# Side-chain substitutions in a minibinder designed against Lentzea YjbR

The target is the YjbR protein from Lentzea.

Target sequence: MTGTRKDDGRAPEWLHRLARERTRYEEQLGWPAWIVVGQRCLCMRTPGAVVVEQDVALRVVEAVPACGPALHRFDGNWVFLTSTAHVPEGNVRQGVTMLAWPVVELPDTEHSPRWAVAPAAHRPLPTAADVLAAIDLVRGAAAA

Starting binder sequence: MSIDAIISPDMSEEDKELFVRLFRANGIPADLEEDILFKNPEILFSWDPDTDKIEIKEVFRDD

Predicted starting complex, target first:
């Protein structure tokens, strides 16, 4: 696709696309996202998140399906979005980091493969405590 | 309806020139255009996709 030949006062199509996707996140999920131009992406601040490595995260989702949504991160960890911040923040278990009010990059669409567990309009975000408890459950079962 | 957006310091040269033109069409000062091209500032702005109107909310400079 070649660039537009319209007046210089018009925003590029990719910015309009992000605006539409931002609106979908807000209307369908109630998520207040904003646009980061330099990265051509959407961002959102959530009350909390739980970062855990993929092998554990897969077991969590299998055992406790209510623990979504979650994003893939470039380091092989998953980021579960939560409705609450955990206190204390930080590395609370080996390989488990609790974040309070993090900024997360949203994929352009809720159907993106960057969602390890896709969000759904009818499914509330779990609490940070619920996700941590699910992690403890699957690790306790494996240790047994 | 206006959307908040932010320019990050890692914007590509192509996108820098694009946003300089867009800001210029909205009457944004020439000093800010030079900052975008040469200093990579962080800029918070609002944008109305229906009218393409832009309003600068804040410019964060590190000098």
């Amino acid at each position: 696709m070649t660039g537009t030949r319209k007046d210089d006062g018009r925003a590029p199509e990719w910015l309009h696309r992000l605006a539409r996707e931002r609106t979908r996140y807000e209307e369908q999920l109630g998520w207040p996202a904003w646009i980061v131009v330099g990265q051509r992406c959407l961002c959102m601040r959530t009350p909390g998140a739980v970062v855990v490595e993929q092998d554990v995260a897969l077991r969590v989702v299998e055992a406790v399906p209510a623990c979504g949504p979650a994003l893939h991160r470039f380091d092989g960890n998953w980021v579960f979005l939560t409705s609450t911040a955990h206190v204390p923040e930080g590395n609370v278990r080996q390989g488990v980091t609790m974040l309070a009010w993090p900024v997360v990059e949203l994929p352009d669409t809720e159907h993106s493969p960057r969602w390890a567990v896709a969000p759904a309009a009818h499914r509330p975000l779990p609490t940070a405590a619920d996700v941590l408890a699910a992690i403890d459950l699957v690790r306790g079962a494996a240790a047994a | 309806m206006s959307i908040d957006a932010i320019i990050s310091p890692d914007m590509s040269e192509e996108d820098k020139e694009l946003f300089v033109r867009l800001f210029r069409a909205n009457g944004i000062p020439a000093d800010l255009e030079e900052d975008i091209l040469f200093k990579n500032p962080e800029i918070l702005f609002s944008w109305d996709p229906d009218t393409d109107k832009i309003e600068i909310k804040e410019v964060f400079r590190d000098d």

All structures and binding outcomes described here come from computation, and none has been measured.

## Contacts around target V37

The binder substitution S8->H is predicted to be harmful, so the starting design remains the running best. S8 lies in a loop and only grazes target V36, G38 and Q39. The mutant cannot be placed reliably on the target, but a plausible inference is that an imidazole ring is too bulky for this spot.

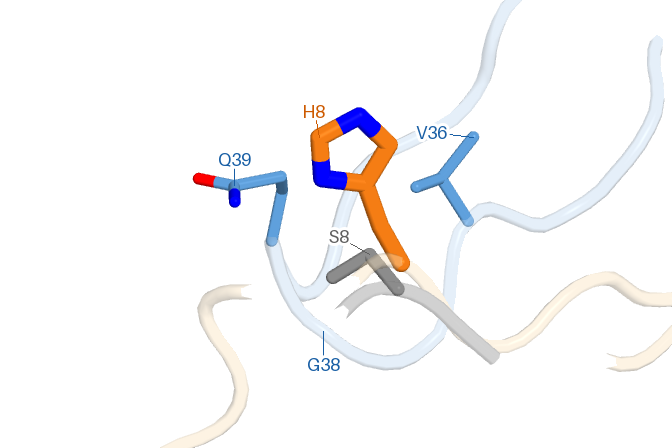
S8->H is shown near target V36, G38 and Q39, with the old side chain gray, the new one orange and target residues blue. Throughout, dashed lines are the polar contacts of just the one model drawn; the discussion ignores those that don't recur across predictions.

F19->H is expected to hurt and is set aside. From the binder's first helix, F19 rests against target W14, L15 and V37, a hydrophobic patch well suited to a phenyl ring. The mutant's binding mode is uncertain, perhaps because histidine brings polar nitrogens to a surface with little to offer them.

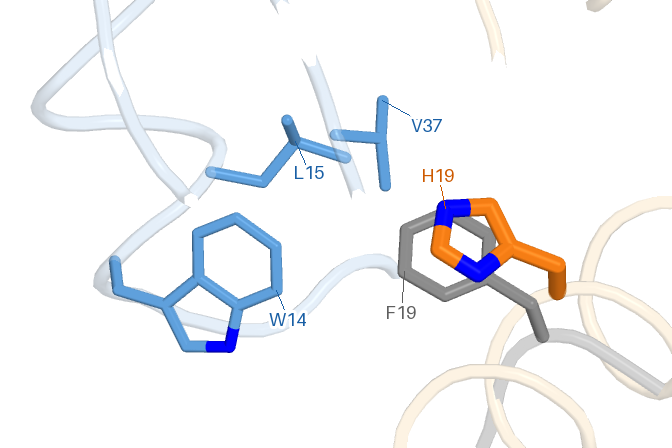
F19->H is shown with target W14, L15 and V37.

## The first strand and a loop away from the target

I3->H is predicted to boost binding, and this mutant becomes the running best. In the binder's first strand, I3 lies against target A19, R22 and I35. Histidine gives up I35 but keeps A19 and R22, and adds a hydrogen bond to R22. That bond probably outweighs the losses, which also include the contact of binder L22 with target G9 and a hydrogen bond from binder D52 to the backbone of target A11.

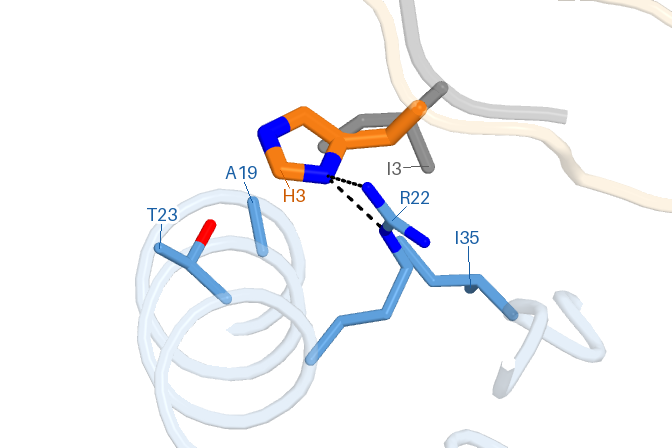
I3->H is shown with target A19, R22, T23 and I35.

P29->K is predicted to be harmless but no improvement, and it is not kept. Neither side chain at this binder loop position makes a lasting contact with the target. Binder L22 regains its contact with target G9, to no evident benefit.

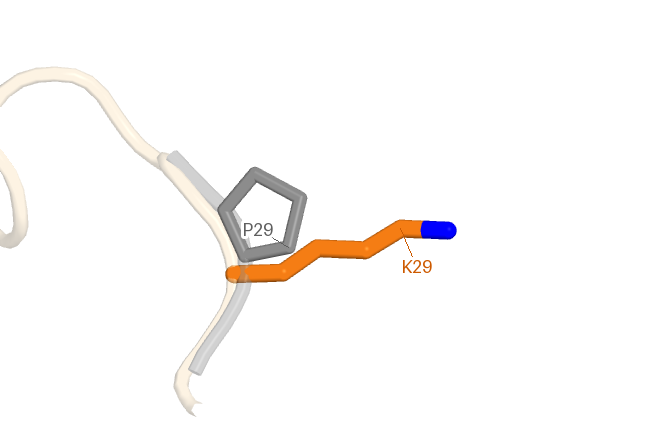
P29->K is shown, with no target residue close enough to draw.

## The N-terminus and the first helix

The mutant M1->Y/A5->K/D15->S/F45->L is predicted to destabilize the complex severely and is discarded. In the running best, binder M1 touches target T23, A5 touches I35, F45 touches V37, and D15 forms a salt bridge with R40. Serine cannot supply that charge pairing, and lysine puts a charge beside a hydrophobic target residue. Either could matter, but the mutant has no dependable placement and the substitutions cannot be judged separately.

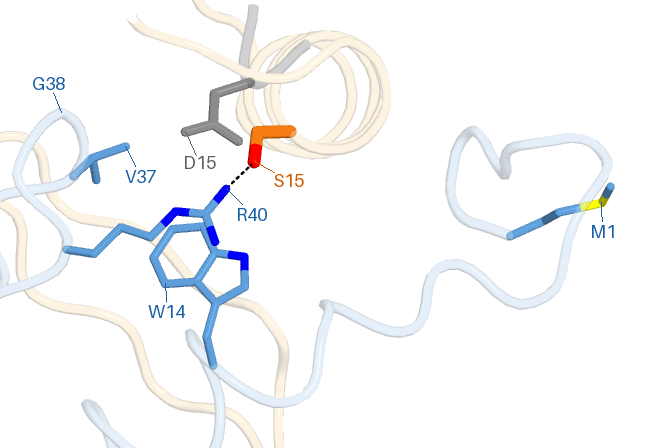
D15->S is shown with target M1, W14, V37, G38 and R40.

M1->Y/E14->R/F19->L is expected to diminish binding, leaving the running best unchanged. Binder M1 touches target T23, whereas E14 has no persistent partner. Leucine keeps position 19 hydrophobic but may cover target W14, L15 and V37 less fully than phenylalanine. With the mutant's position unresolved and other substitutions present, this remains a conjecture.

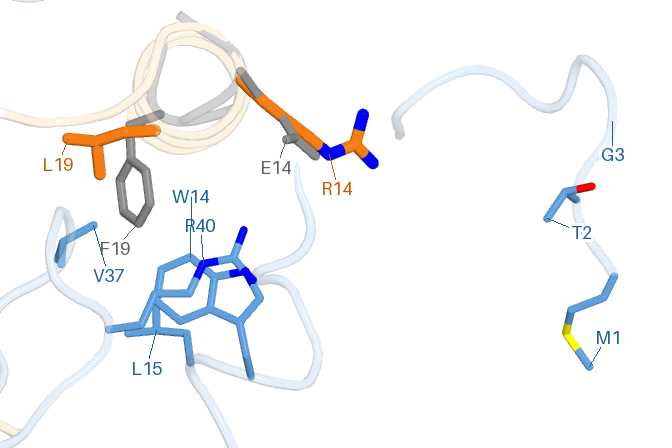
F19->L and E14->R are shown with target M1, T2, G3, W14, L15, V37 and R40.

V20->A is predicted to be helpful and is carried forward. Neither residue at this position in the binder's first helix makes steady contact with the target, so the contacts do not explain the gain. Alanine favors helices more than valine does, and may steady the segment that presents binder F19.

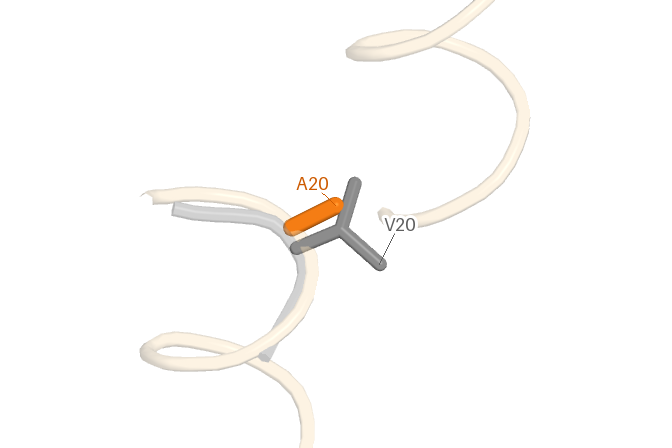
V20->A is shown, with no target residue near enough to appear.

L22->M is expected to help, and it joins the running best. Binder L22 sits against G9, R10 and A11 in a loop of the target. Methionine retains G9 and A11 but not R10, and binder A25 loses contact with G9. Since the gain comes without new partners, the flexible, unbranched side chain may simply fit the loop more comfortably.

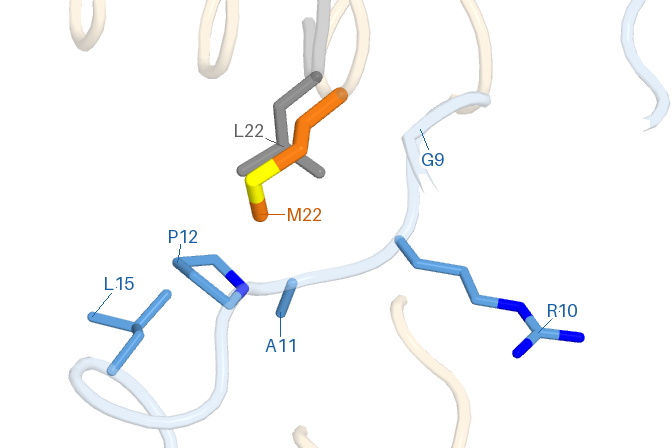
L22->M is shown with target G9, R10, A11, P12 and L15.

## The strand pairing and neighboring contacts

A5->V/I7->L/M11->S/E55->I is predicted to stabilize the complex, and the whole set is adopted. In the binder's first strand, V5 keeps alanine's contact with target I35, and L7 settles against target V37, which I7 by now only brushes. In the following loop, S11 just skims target V37 and G38, where methionine made fuller contact. Position 55 stays clear of the target.

Elsewhere, binder D15 gains contact with target V37 while binder F45 loses it. Closer hydrophobic packing along the strand is a reasonable explanation, although no single substitution can be credited.

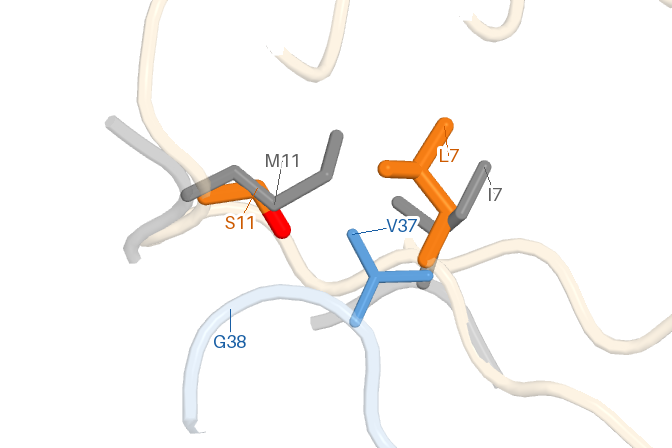
M11->S and I7->L are shown with target V37 and G38.

L18->T is predicted to be harmless, leaving binding about the same, and L18 is retained. Both side chains reach from the binder's first helix to target P12. The smaller, more polar threonine appears sufficient, which suggests that this contact does not need a large hydrophobic group.

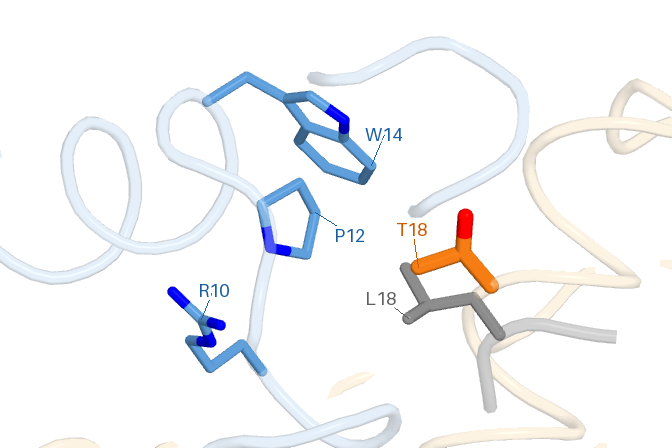
L18->T is shown with target R10, P12 and W14.

D4->E/L32->G/F60->K is predicted to boost binding and becomes the running best. Like D4, binder E4 hydrogen bonds to target I35 backbone to backbone, an interaction that does not directly involve the side chain. Binder positions 32 and 60 make no sustained target contact before or after. The contacts therefore leave the improvement unexplained, and it belongs to the set as a whole.

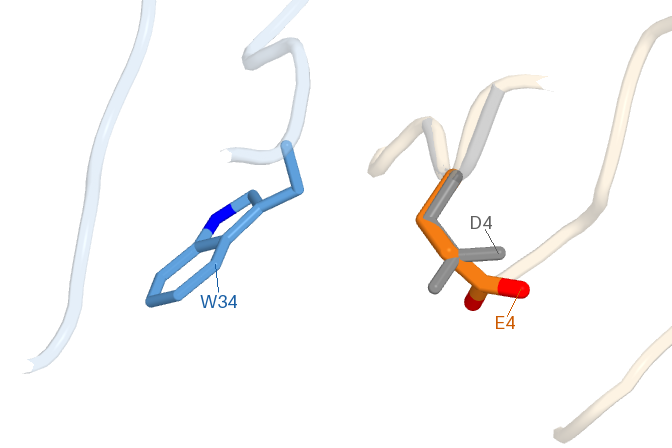
D4->E is shown with target W34.

H3->P/E4->K/S11->L/D15->E is expected to hurt badly and is not adopted. Proline cannot reproduce the hydrogen bond from binder H3 to target R22, and it may distort the strand just where binder residue 4 pairs with target I35. Leucine adds bulk where S11 skims target V37 and G38. Glutamate preserves the charge of D15 but lengthens its reach toward target R40. No trustworthy arrangement emerges, so the share of each is unknown.

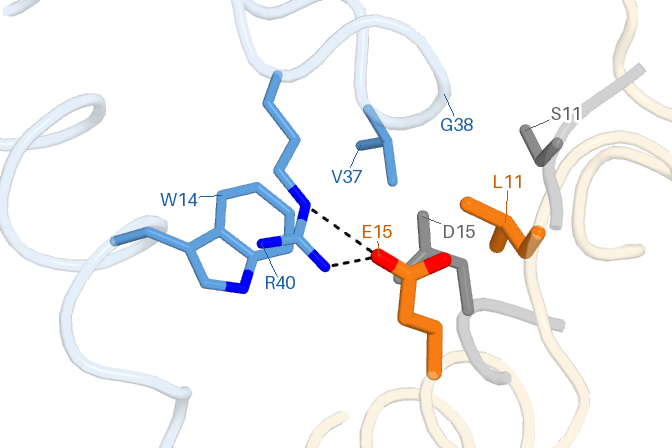
D15->E and S11->L are shown with target W14, V37, G38 and R40.

S11->K alone is predicted to be very harmful, and serine stays. Binder S11 has only glancing contact with target V37 and G38, and the mutant's contacts cannot be established. Length alone is an unlikely cause, since methionine occupies this position in earlier designs. The positive charge may instead be repelled by target R40 or compete with it for binder D15.

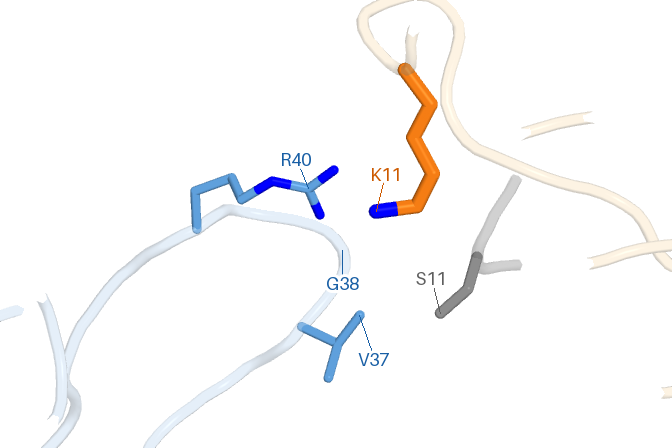
S11->K is laid onto the earlier design's pose, with target V37, G38 and R40.

## The target loop around G9 and the helix around R22

M22->V is predicted to diminish binding sharply and is dropped. Binder M22 spans target G9 and A11, whereas valine reaches only G9, and the binder shifts on the target. A short side chain that branches at its beta carbon probably cannot fill the space as methionine or leucine does, and it is also less favorable in a helix.

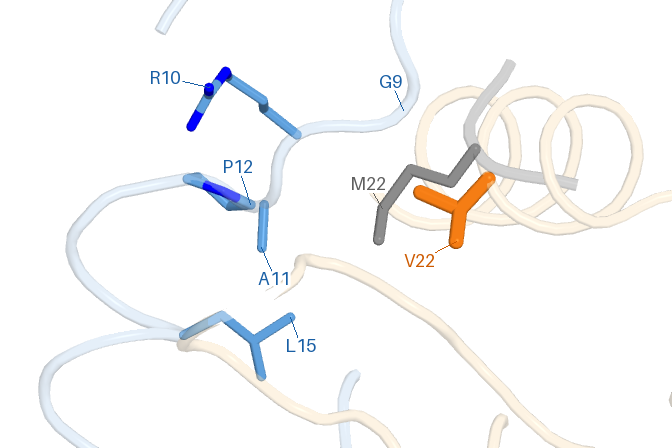
M22->V is shown with target G9, R10, A11, P12 and L15.

E4->R/R21->Q/M22->I is predicted to destabilize the complex greatly, so the running best stands. The mutant reverses the charge at binder position 4, which pairs with target I35, and removes the charge of R21, which lightly touches target D8 and G9. It also puts another beta-branched residue at position 22, facing target G9 and A11. The outcome agrees with the valine mutant, but isoleucine is not tested alone and the binding mode is unresolved.

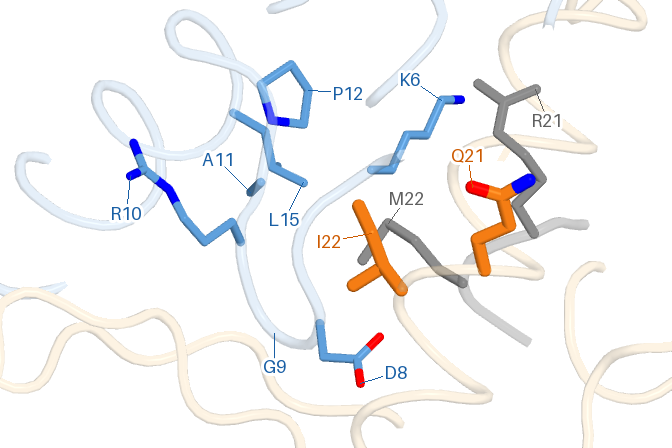
M22->I and R21->Q are shown with target K6, D8, G9, R10, A11, P12 and L15.

H3->R/S11->A/D15->H/L18->Y is expected to hurt substantially and is not carried forward. Arginine at binder position 3 would set a positive charge beside target R22, and histidine at 15 would forfeit the salt bridge to target R40. Tyrosine adds bulk at target P12, while alanine is a modest change near target V37 and G38. Poorer pairing with the target's arginines is a plausible cause, though the mutant cannot be positioned with confidence and no substitution is isolated.

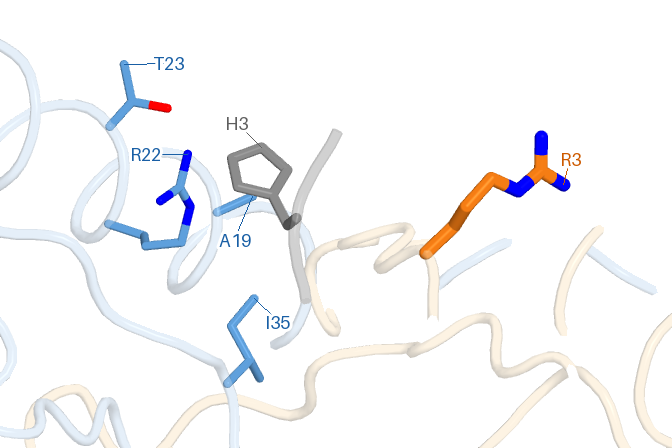
H3->R is laid onto the earlier design's pose, with target A19, R22, T23 and I35.

A25->I is predicted to be strongly harmful, and alanine is kept. Binder A25, in the first helix, makes only faint contact with target G9. The mutant yields no reliable model of the complex, but a bulky, beta-branched side chain may crowd the target loop or unsettle the binder helix.

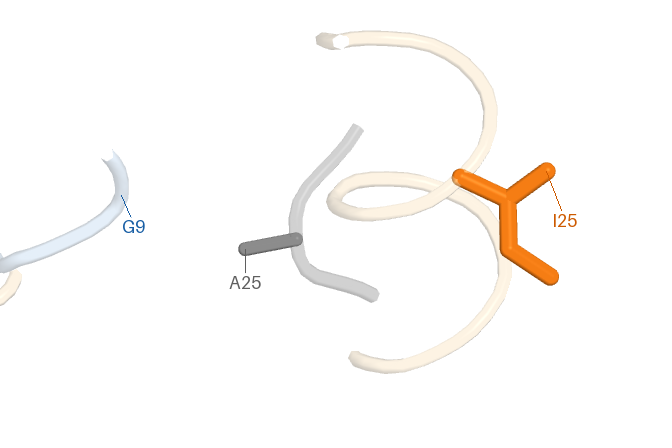
A25->I is laid onto the earlier design's pose, with target G9.

## The final design and what the target favors

The best design overall carries I3->H/D4->E/A5->V/I7->L/M11->S/V20->A/L22->M/L32->G/E55->I/F60->K. It is predicted to bind far better than the starting design, and its interface is modelled with confidence.

Final binder sequence: MSHEVILSPDSSEEDKELFARMFRANGIPADGEEDILFKNPEILFSWDPDTDKIIIKEVKRDD

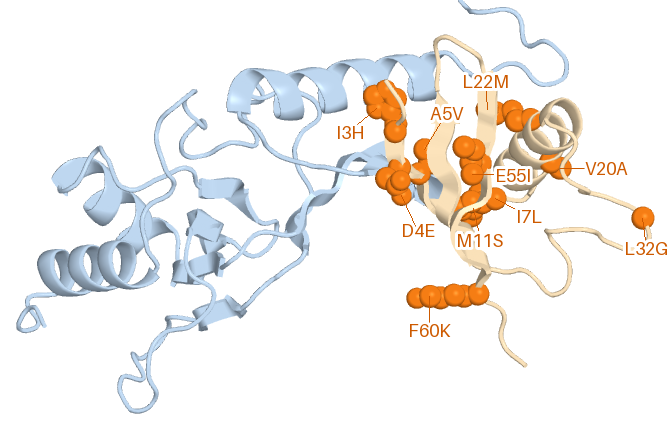
The whole final complex is shown with the target pale blue, the binder pale orange and the side chains that differ from the start as orange spheres.

The predictions favor a binder strand that pairs with the target's own, through backbone hydrogen bonds from binder E4 and I6 to target I35 and from I6 to target V37. Hydrophobic side chains line this pairing, with binder V5 on target I35, I6 on W34 and L7 on V37. Alongside it, the aromatic binder F19 covers target W14, L15 and V37. Binder W47, never varied here, lies on target A11, L15 and H16, and binder M1 touches target T23.

The target's arginines appear to want polar partners: histidine at binder position 3 to hydrogen bond with R22, and aspartate at 15 to pair with R40, although the latter is changed only in combination. The target loop at G9 and A11 favors a long, flexible methionine at binder position 22 and a small residue at 25. Target P12 accepts either leucine or threonine at binder position 18.

The predictions argue against histidine at binder positions 8 and 19, lysine at 11, and beta-branched side chains at 22 and 25. Less directly, they discourage proline in the pairing strand and added positive charge near the target's arginines.